The starting design is a helical minibinder of 90 residues, and it has no reliable resting place on its target, the molybdopterin synthase sulfur carrier subunit from Verrucomicrobiota. Every structure and binding outcome here is computed, and none is measured.

Target sequence: MTVLYFAQTRRLAGLASETLALSSPVNAEALWNEILARHPALAPLRSVTRLARNGEFTTVDTVFAPGDEIALIPPVSGG

Starting binder sequence: MLEDLLEKLKRALERLERLARQAPDEMRRYFESYLRFLEAYLDEIEDAVERAEGMSEEERRQVRQNMEDFLEMLENWYERMKRRLEKARQ

Each variant makes a few swaps in the binder and is compared with the working design, meaning the best one so far. At first that is the starting design.

## Variant 1: Tyr41His and Arg80Gln

Tyr41His puts a smaller ring on helix 2, and Arg80Gln removes a positive charge from helix 3. Without a settled pose, neither original residue has a known partner. For this variant, the interface is predicted to bind worse. Its placement is also uncertain, so contacts cannot explain the decline.

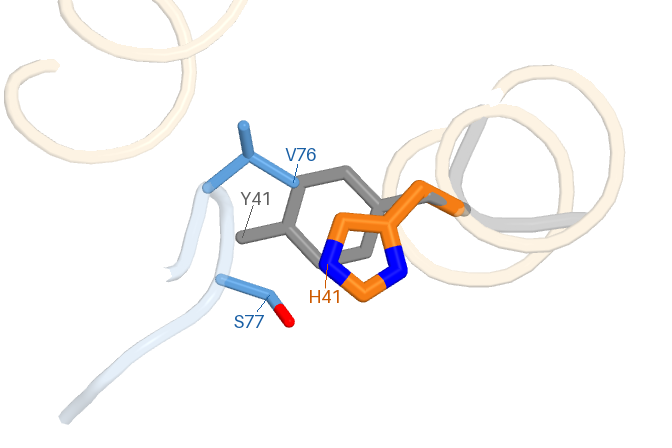
Tyr41His near target Val76 and Ser77, with the designs superimposed, the old side chain gray, the new one orange and target residues blue. Each close-up shows one of several predicted models, with close polar atoms joined by dashes; the discussion ignores those that don't recur across predictions.

## Variant 2: Phe37Tyr and Asp69Ile

Phe37Tyr adds a hydroxyl to a ring on helix 2, while Asp69Ile trades an acid on helix 3 for a branched hydrocarbon. With these in place, the binder is expected to underperform the working design. No dependable pose emerges, and either swap could be responsible.

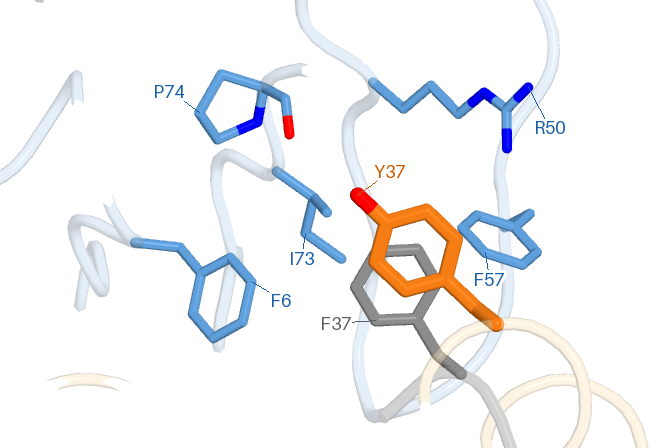
Phe37Tyr with target Phe6, Arg50, Phe57, Ile73 and Pro74.

## Variant 3: Ser33Gly and Glu72Gln

Ser33Gly removes a side chain from helix 2, and Glu72Gln neutralizes an acid on helix 3. Once they are introduced, the modelled binding is neither tighter nor weaker. Glycine generally loosens a helix, but the binder still has no defined interface at which to judge that.

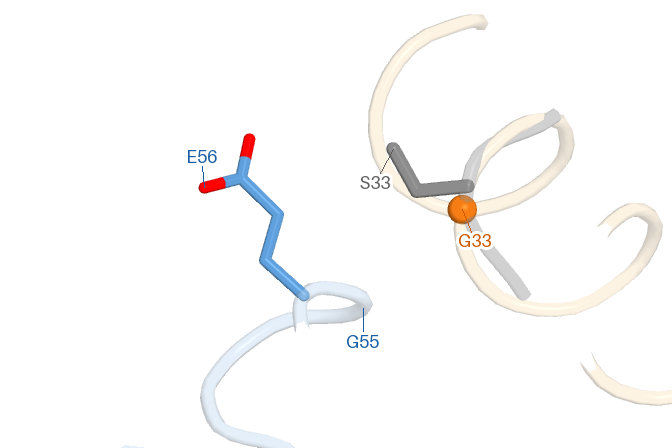
Ser33Gly with target Gly55 and Glu56.

## Variant 4: Tyr41Phe, Glu44Tyr and Asn66Leu

Tyr41Phe and Glu44Tyr on helix 2, and Asn66Leu on helix 3, each make their position less polar. Together they hurt predicted binding. The pose stays unresolved, so extra hydrophobic surface at these positions is evidently not enough to place the binder.

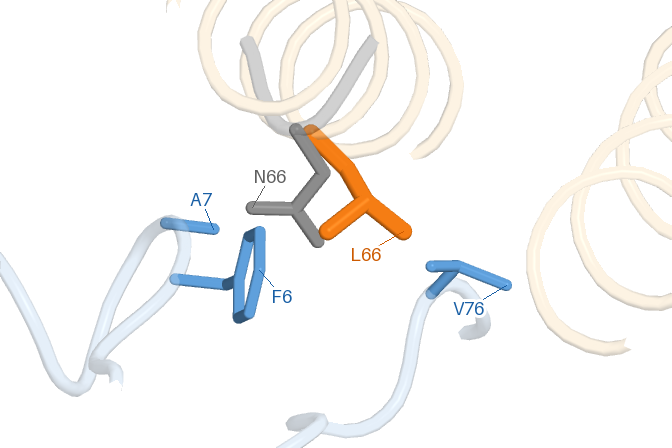
Asn66Leu near target Phe6, Ala7 and Val76, with the designs superimposed.

## Variant 5: Phe37Trp and Arg80Ala

Phe37Trp enlarges a ring on helix 2, and Arg80Ala cuts a long, charged side chain on helix 3 down to a methyl group. In predicted binding, the result is on par with the working design. It offers no trustworthy contacts, and neither swap is kept.

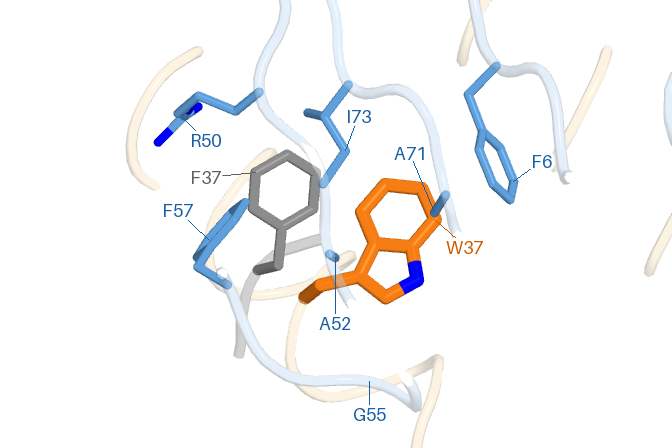
Phe37Trp with target residues including Phe6, Arg50, Phe57 and Ile73.

## Variant 6: Tyr30Arg and Tyr34Val

Tyr30Arg and Tyr34Val remove aromatic rings one turn apart on helix 2, substituting a positive charge and a small branched group. The computation gives essentially unaltered binding. With neither design firmly placed, this says little about what the rings could do in a docked binder.

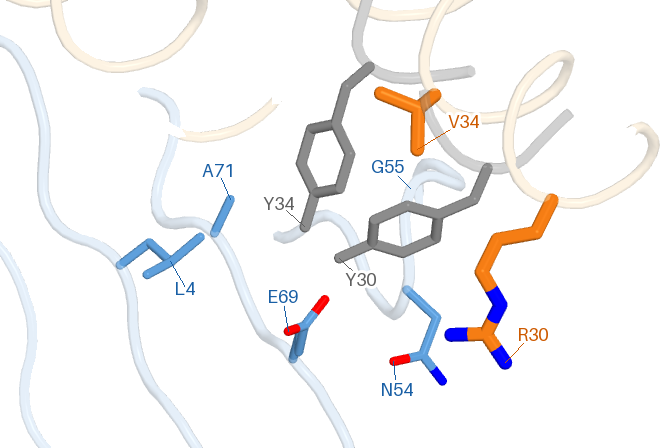
Tyr30Arg and Tyr34Val with target Leu4, Asn54, Gly55, Glu69 and Ala71.

## Variant 7: Phe37Trp, Glu59Gln and Gln62Pro

Phe37Trp returns, now with Glu59Gln and Gln62Pro early in helix 3. For this variant, the modelled interface binds about as before. Proline lacks the backbone NH that a helix uses for hydrogen bonding, but any cost is hard to detect while the binder remains unplaced.

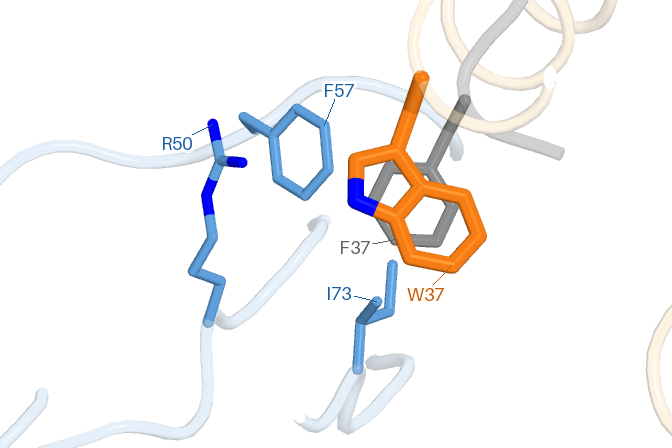
Phe37Trp with target Arg50, Phe57 and Ile73.

## Variant 8: Tyr41Ser and Met73Ile

Tyr41Ser leaves a small polar group on helix 2, and Met73Ile replaces a flexible side chain on helix 3 with a stiffer, branched one. With both in place, the binder appears to match the working design in predicted binding. Its position on the target is still in doubt.

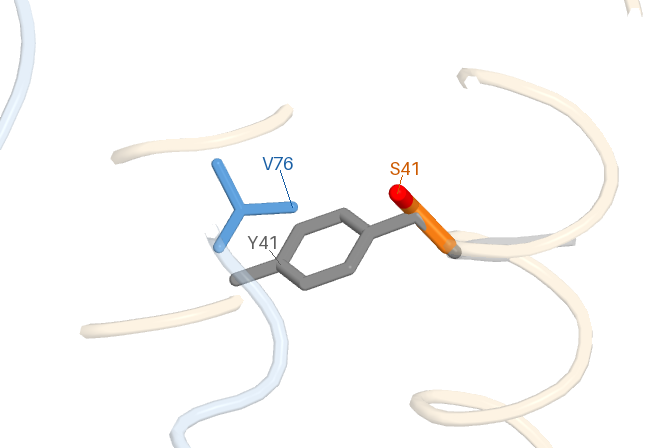
Tyr41Ser near target Val76, with the designs superimposed.

## Variant 9: Ile45Asn, Ala48Leu and Glu59Ile

Ile45Asn and Ala48Leu change polarity and bulk on helix 2, while Glu59Ile removes a charge from helix 3. Once these are introduced, the design becomes a weaker binder in the prediction. Asparagine suits helices poorly, which might contribute, but there are no reliable contacts to point to a cause.

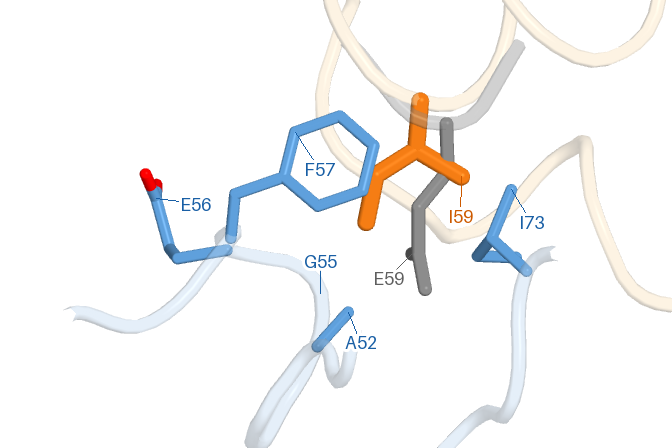
Glu59Ile near target Ala52, Gly55, Glu56, Phe57 and Ile73, with the designs superimposed.

## Variant 10: Tyr30Arg and Glu72Gln

Tyr30Arg on helix 2 and Glu72Gln on helix 3, previously tried apart, both shift the binder toward positive charge. The pair neither helps nor hurts computed binding to any clear degree. No pose takes hold, and the starting sequence remains the working design.

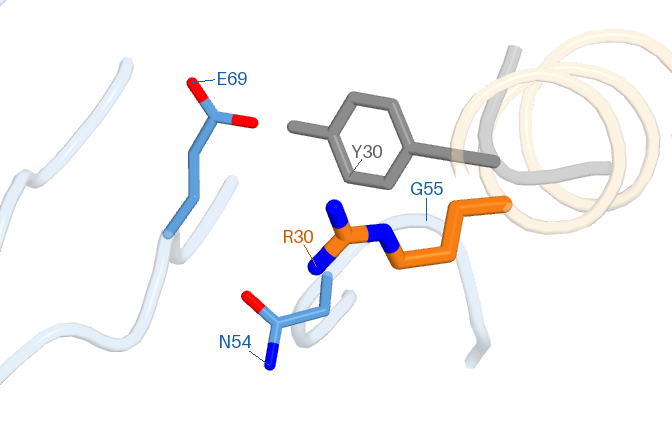
Tyr30Arg with target Asn54, Gly55 and Glu69.

## Variant 11: Tyr34Arg, Tyr41Val and Glu72Tyr

Tyr34Arg and Tyr41Val take rings off helix 2, and Glu72Tyr adds one to helix 3. In binding, the variant is predicted to be roughly level with the working design. Redistributing the aromatic groups this way leaves the docking unsettled.

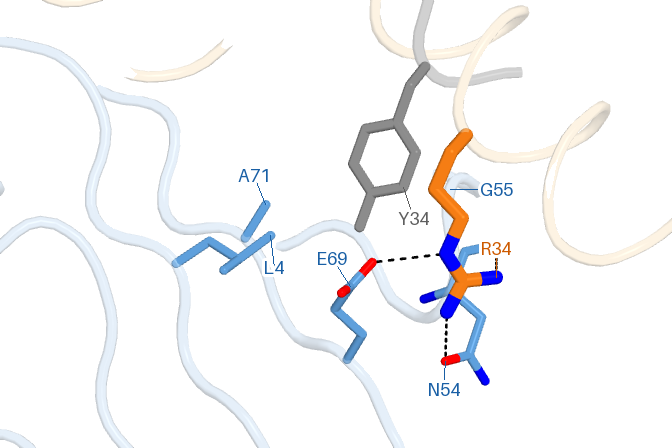
Tyr34Arg with target Leu4, Asn54, Gly55, Glu69 and Ala71.

## Variant 12: Tyr41Met and Asn76Tyr

Tyr41Met puts a flexible, nonpolar side chain on helix 2, and Asn76Tyr replaces a small amide on helix 3 with a ring. Neither old residue has an established contact. Here the computation gives tighter binding, and the binder now adopts a defined pose.

Binder Met41 rests against Pro75 and Val76 in the target's C-terminal loop. Binder Tyr76 lies on Leu4 and Phe6 of a target strand. Both patches are hydrophobic: methionine can mold itself around small, uneven side chains, while tyrosine offers a broad face that asparagine lacks. Giving each helix a foothold plausibly fixes the binder's orientation, though the credit cannot be divided. Both swaps enter the working design.

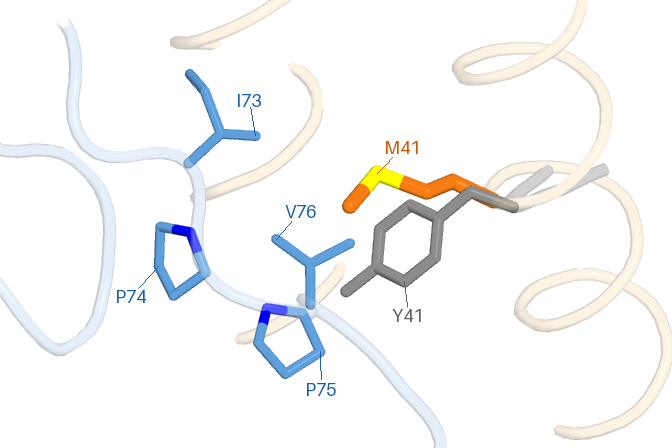
Tyr41Met near target Ile73, Pro74, Pro75 and Val76, with the designs superimposed.

## Variant 13: Phe37Trp, Glu44Asp and Trp77Met

The swaps are Phe37Trp and Glu44Asp on helix 2, and Trp77Met on helix 3. In the working design, Phe37 sits against target Arg50, Phe57 and Ile73, Glu44 hydrogen bonds to target Ser77, and Trp77 only grazes target Gly55. For this variant, the interface is predicted to bind far better.

Trp37 keeps target Arg50 and Ile73, leaves Phe57, and reaches Pro74 and Pro75. Proline rings pack well against a broad aromatic surface such as tryptophan's. The shorter Asp44 hydrogen bonds to the backbone of target Gly78, while Met77 has no lasting partner.

Other contacts shift too. Binder Glu72 now leans on target Phe6, and binder Tyr76 on target Glu69. Binder Tyr34 lets go of target Gly55 and Glu56, and binder Gln65 leaves target Arg11. The whole binder may be seating itself better, so no single swap gets the credit. Phe37Trp brought no evident gain in variants 5 and 7, which suggests that any benefit depends on its surroundings. All three swaps are carried forward.

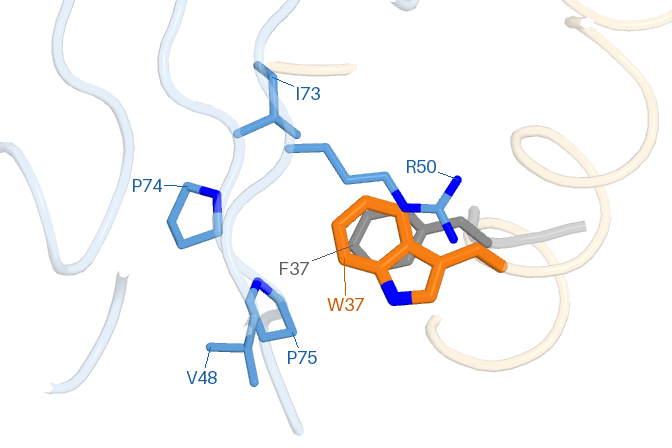
Phe37Trp near target Val48, Arg50, Ile73, Pro74 and Pro75, with the designs superimposed.

## Variant 14: Glu72Trp and Met77Glu

Glu72Trp and Met77Glu both lie on helix 3. Glu72 rests on target Phe6 and forms a salt bridge with target Arg10, whereas Met77 makes no consistent contact. With these swaps in place, the binder is expected to fall far short of the working design.

The defined pose disappears. Tryptophan cannot replace the charge pairing with Arg10, and its bulk may crowd Phe6. Glutamate at binder position 77 might also put a charge where the fold needs a nonpolar group. The two effects cannot be separated.

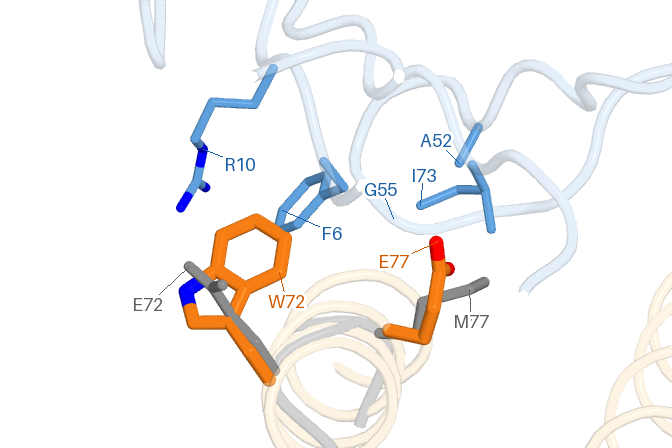
Glu72Trp and Met77Glu near target Phe6, Arg10, Ala52, Gly55 and Ile73, with the designs superimposed.

## Variant 15: Phe31Leu, Asp69Tyr and Arg84Lys

This variant combines Phe31Leu on helix 2 with Asp69Tyr and Arg84Lys on helix 3. Phe31 just brushes target Phe57. Asp69 touches target Ala7 and forms a salt bridge with Arg11, while Arg84 packs and pairs its charge with target Glu56. Once the swaps are introduced, the modelled binding becomes much weaker.

Leu31 has no persistent contact, Lys84 preserves the Glu56 salt bridge, and binder Asn66 gains packing on target Val76. Tyr69 still touches target Ala7, but offers Arg11 only a neutral hydrogen bond. Losing that charge pair is the most visible explanation, although the other swaps may contribute.

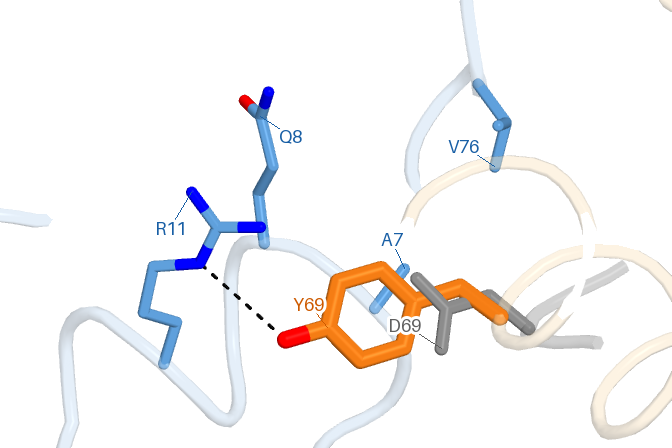
Asp69Tyr with target Ala7, Gln8, Arg11 and Val76.

## Variant 16: Met41His and Arg80Lys

Met41His changes the helix 2 residue lying on target Pro75 and Val76. Arg80Lys changes the helix 3 residue that covers target Gly55 and forms a salt bridge with target Glu69. The pair badly hurts predicted binding.

Both new residues keep the old partners, but their neighbors shift. Binder Trp37 comes off target Pro74 and Pro75, and binder Asp44 loses its hydrogen bond to target Gly78. Fresh contacts from binder Tyr34 to target Glu56, and from binder Gln65 to target Arg11, evidently do not compensate. The rigid, more polar histidine may disturb the fit along the loop, or lysine may be a poor substitute for arginine's broad charged group.

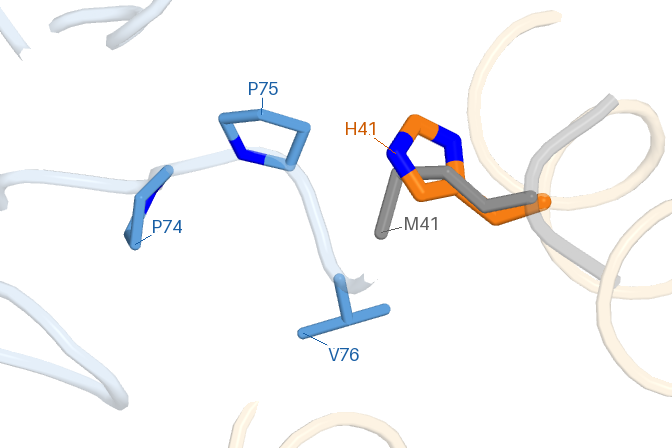
Met41His with target Pro74, Pro75 and Val76.

## Variant 17: Tyr30Leu, Ala48Thr and Val63His

Tyr30Leu and Ala48Thr are on helix 2, and Val63His is on helix 3. Tyr30 skims target Phe57 and Thr59. Ala48 sits against target Gly78, which Val63 only just reaches. In predicted binding, these swaps make the binder inferior to the working design.

Leu30 packs against target Thr59, Thr48 stays on Gly78, and His63 both touches Gly78 and hydrogen bonds to its backbone. These contacts look favorable and do not explain the decline. Threonine's lower preference for helices, or crowding near the target's tail, might offset them.

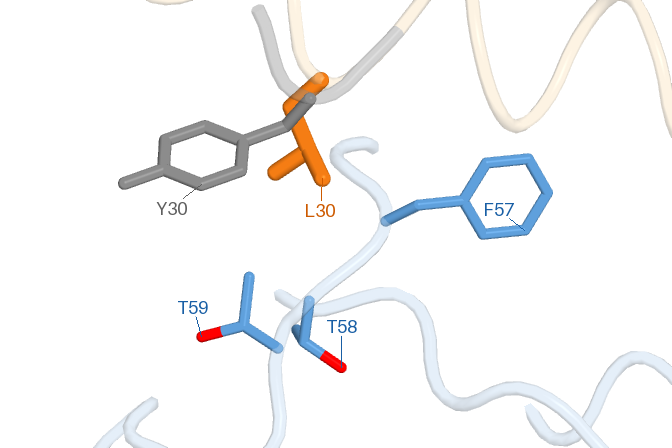
Tyr30Leu with target Phe57, Thr58 and Thr59.

## Variant 18: Met41His and Ile45Phe

Met41His is now paired with Ile45Phe, one turn along helix 2. Met41 lies on target Pro75 and Val76, while Ile45 makes only glancing contact with target Val76, Ser77 and Gly78. The computed binding is about the same, and the working design stands.

His41 retains only Val76, but Phe45 packs along the stretch that isoleucine skimmed. Binder Tyr30 gains target Glu56, and binder Tyr34 hydrogen bonds to the backbone of target Gly55 and Glu56. Binder Trp37 loses target Arg50, Pro74 and Pro75. Gains and losses may simply cancel. Since His41 and the lost proline contacts also occur in variant 16, either Phe45 compensates here or Lys80 accounts for much of that earlier drop.

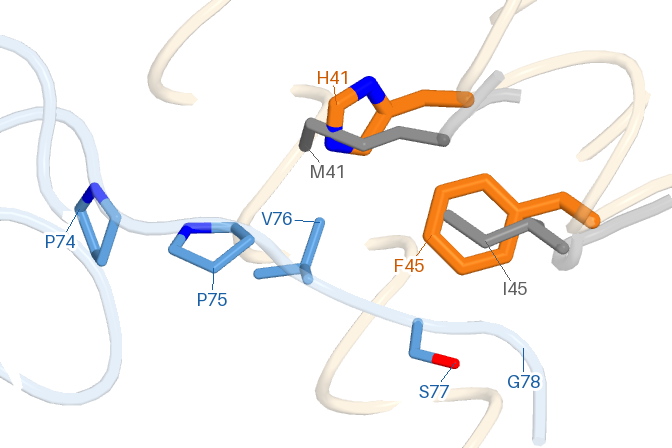
Met41His and Ile45Phe with target Pro74, Pro75, Val76, Ser77 and Gly78.

## Variant 19: Tyr30Phe and Tyr76Asn

Tyr30Phe removes a hydroxyl from the helix 2 residue that lightly touches target Phe57 and Thr59. Tyr76Asn restores the original amide on helix 3, where Tyr76 packs against target Leu4, Phe6, Glu69 and Ala71 and hydrogen bonds to Glu69. For this variant, the interface is predicted to bind far worse.

The binder again lacks a reliable pose. Tyr76Asn is the likelier cause, because asparagine cannot cover the same strand surface, and the pose survived a larger change at position 30 in variant 17. The reading also fits variant 12, although Tyr76 is never changed alone.

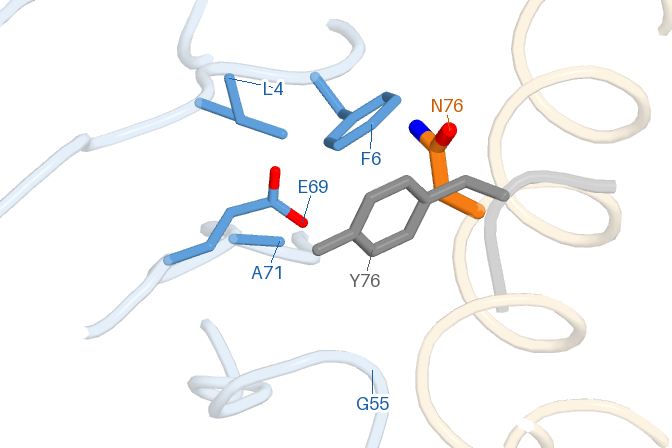
Tyr76Asn near target Leu4, Phe6, Gly55, Glu69 and Ala71, with the designs superimposed.

## What this target wants

The best design overall is variant 13, which carries Phe37Trp, Tyr41Met, Glu44Asp, Asn76Tyr and Trp77Met. It has a well-defined modelled interface and is predicted to bind far better than the starting design.

Final binder sequence: MLEDLLEKLKRALERLERLARQAPDEMRRYFESYLRWLEAMLDDIEDAVERAEGMSEEERRQVRQNMEDFLEMLEYMYERMKRRLEKARQ

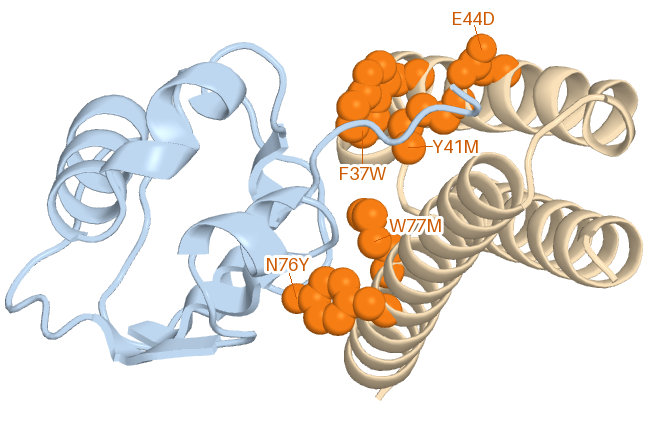
The whole final complex, with the target pale blue, the binder pale orange and the side chains that differ from the start as orange spheres.

The predictions favor a hydrophobic center built from both helices. On helix 3, they favor a large ring with a polar tip at position 76, where tyrosine covers target Leu4, Phe6 and Ala71 and hydrogen bonds to target Glu69. Nonpolar binder Met73 adds packing on target Phe6 and Ile73, and binder Phe70 on target Val76. On helix 2, broad Trp37 spans target Arg50 and Ile73 through Pro75, flexible Met41 fits target Pro75 and Val76, and Tyr34 rests on target Arg50 and Phe57.

Around this center, the favored design matches the target's charges. Binder acids Asp69 and Glu72 meet target Arg11 and Arg10, while binder Arg80 and Arg84 meet target Glu69 and Glu56. The target's tail is held through its backbone, with binder Asp44 bonding to Gly78 and binder Asn66 to Ser77, and small binder Ala48 lying against Gly78.

The predictions argue against shrinking binder Tyr76, replacing the acids at binder positions 69 and 72 with aromatic rings, or combining His41 with Lys80. They also give no reason to add contacts along the target's tail for their own sake. Because the swaps always come in groups, this advice is firmer for the combinations than for any one residue.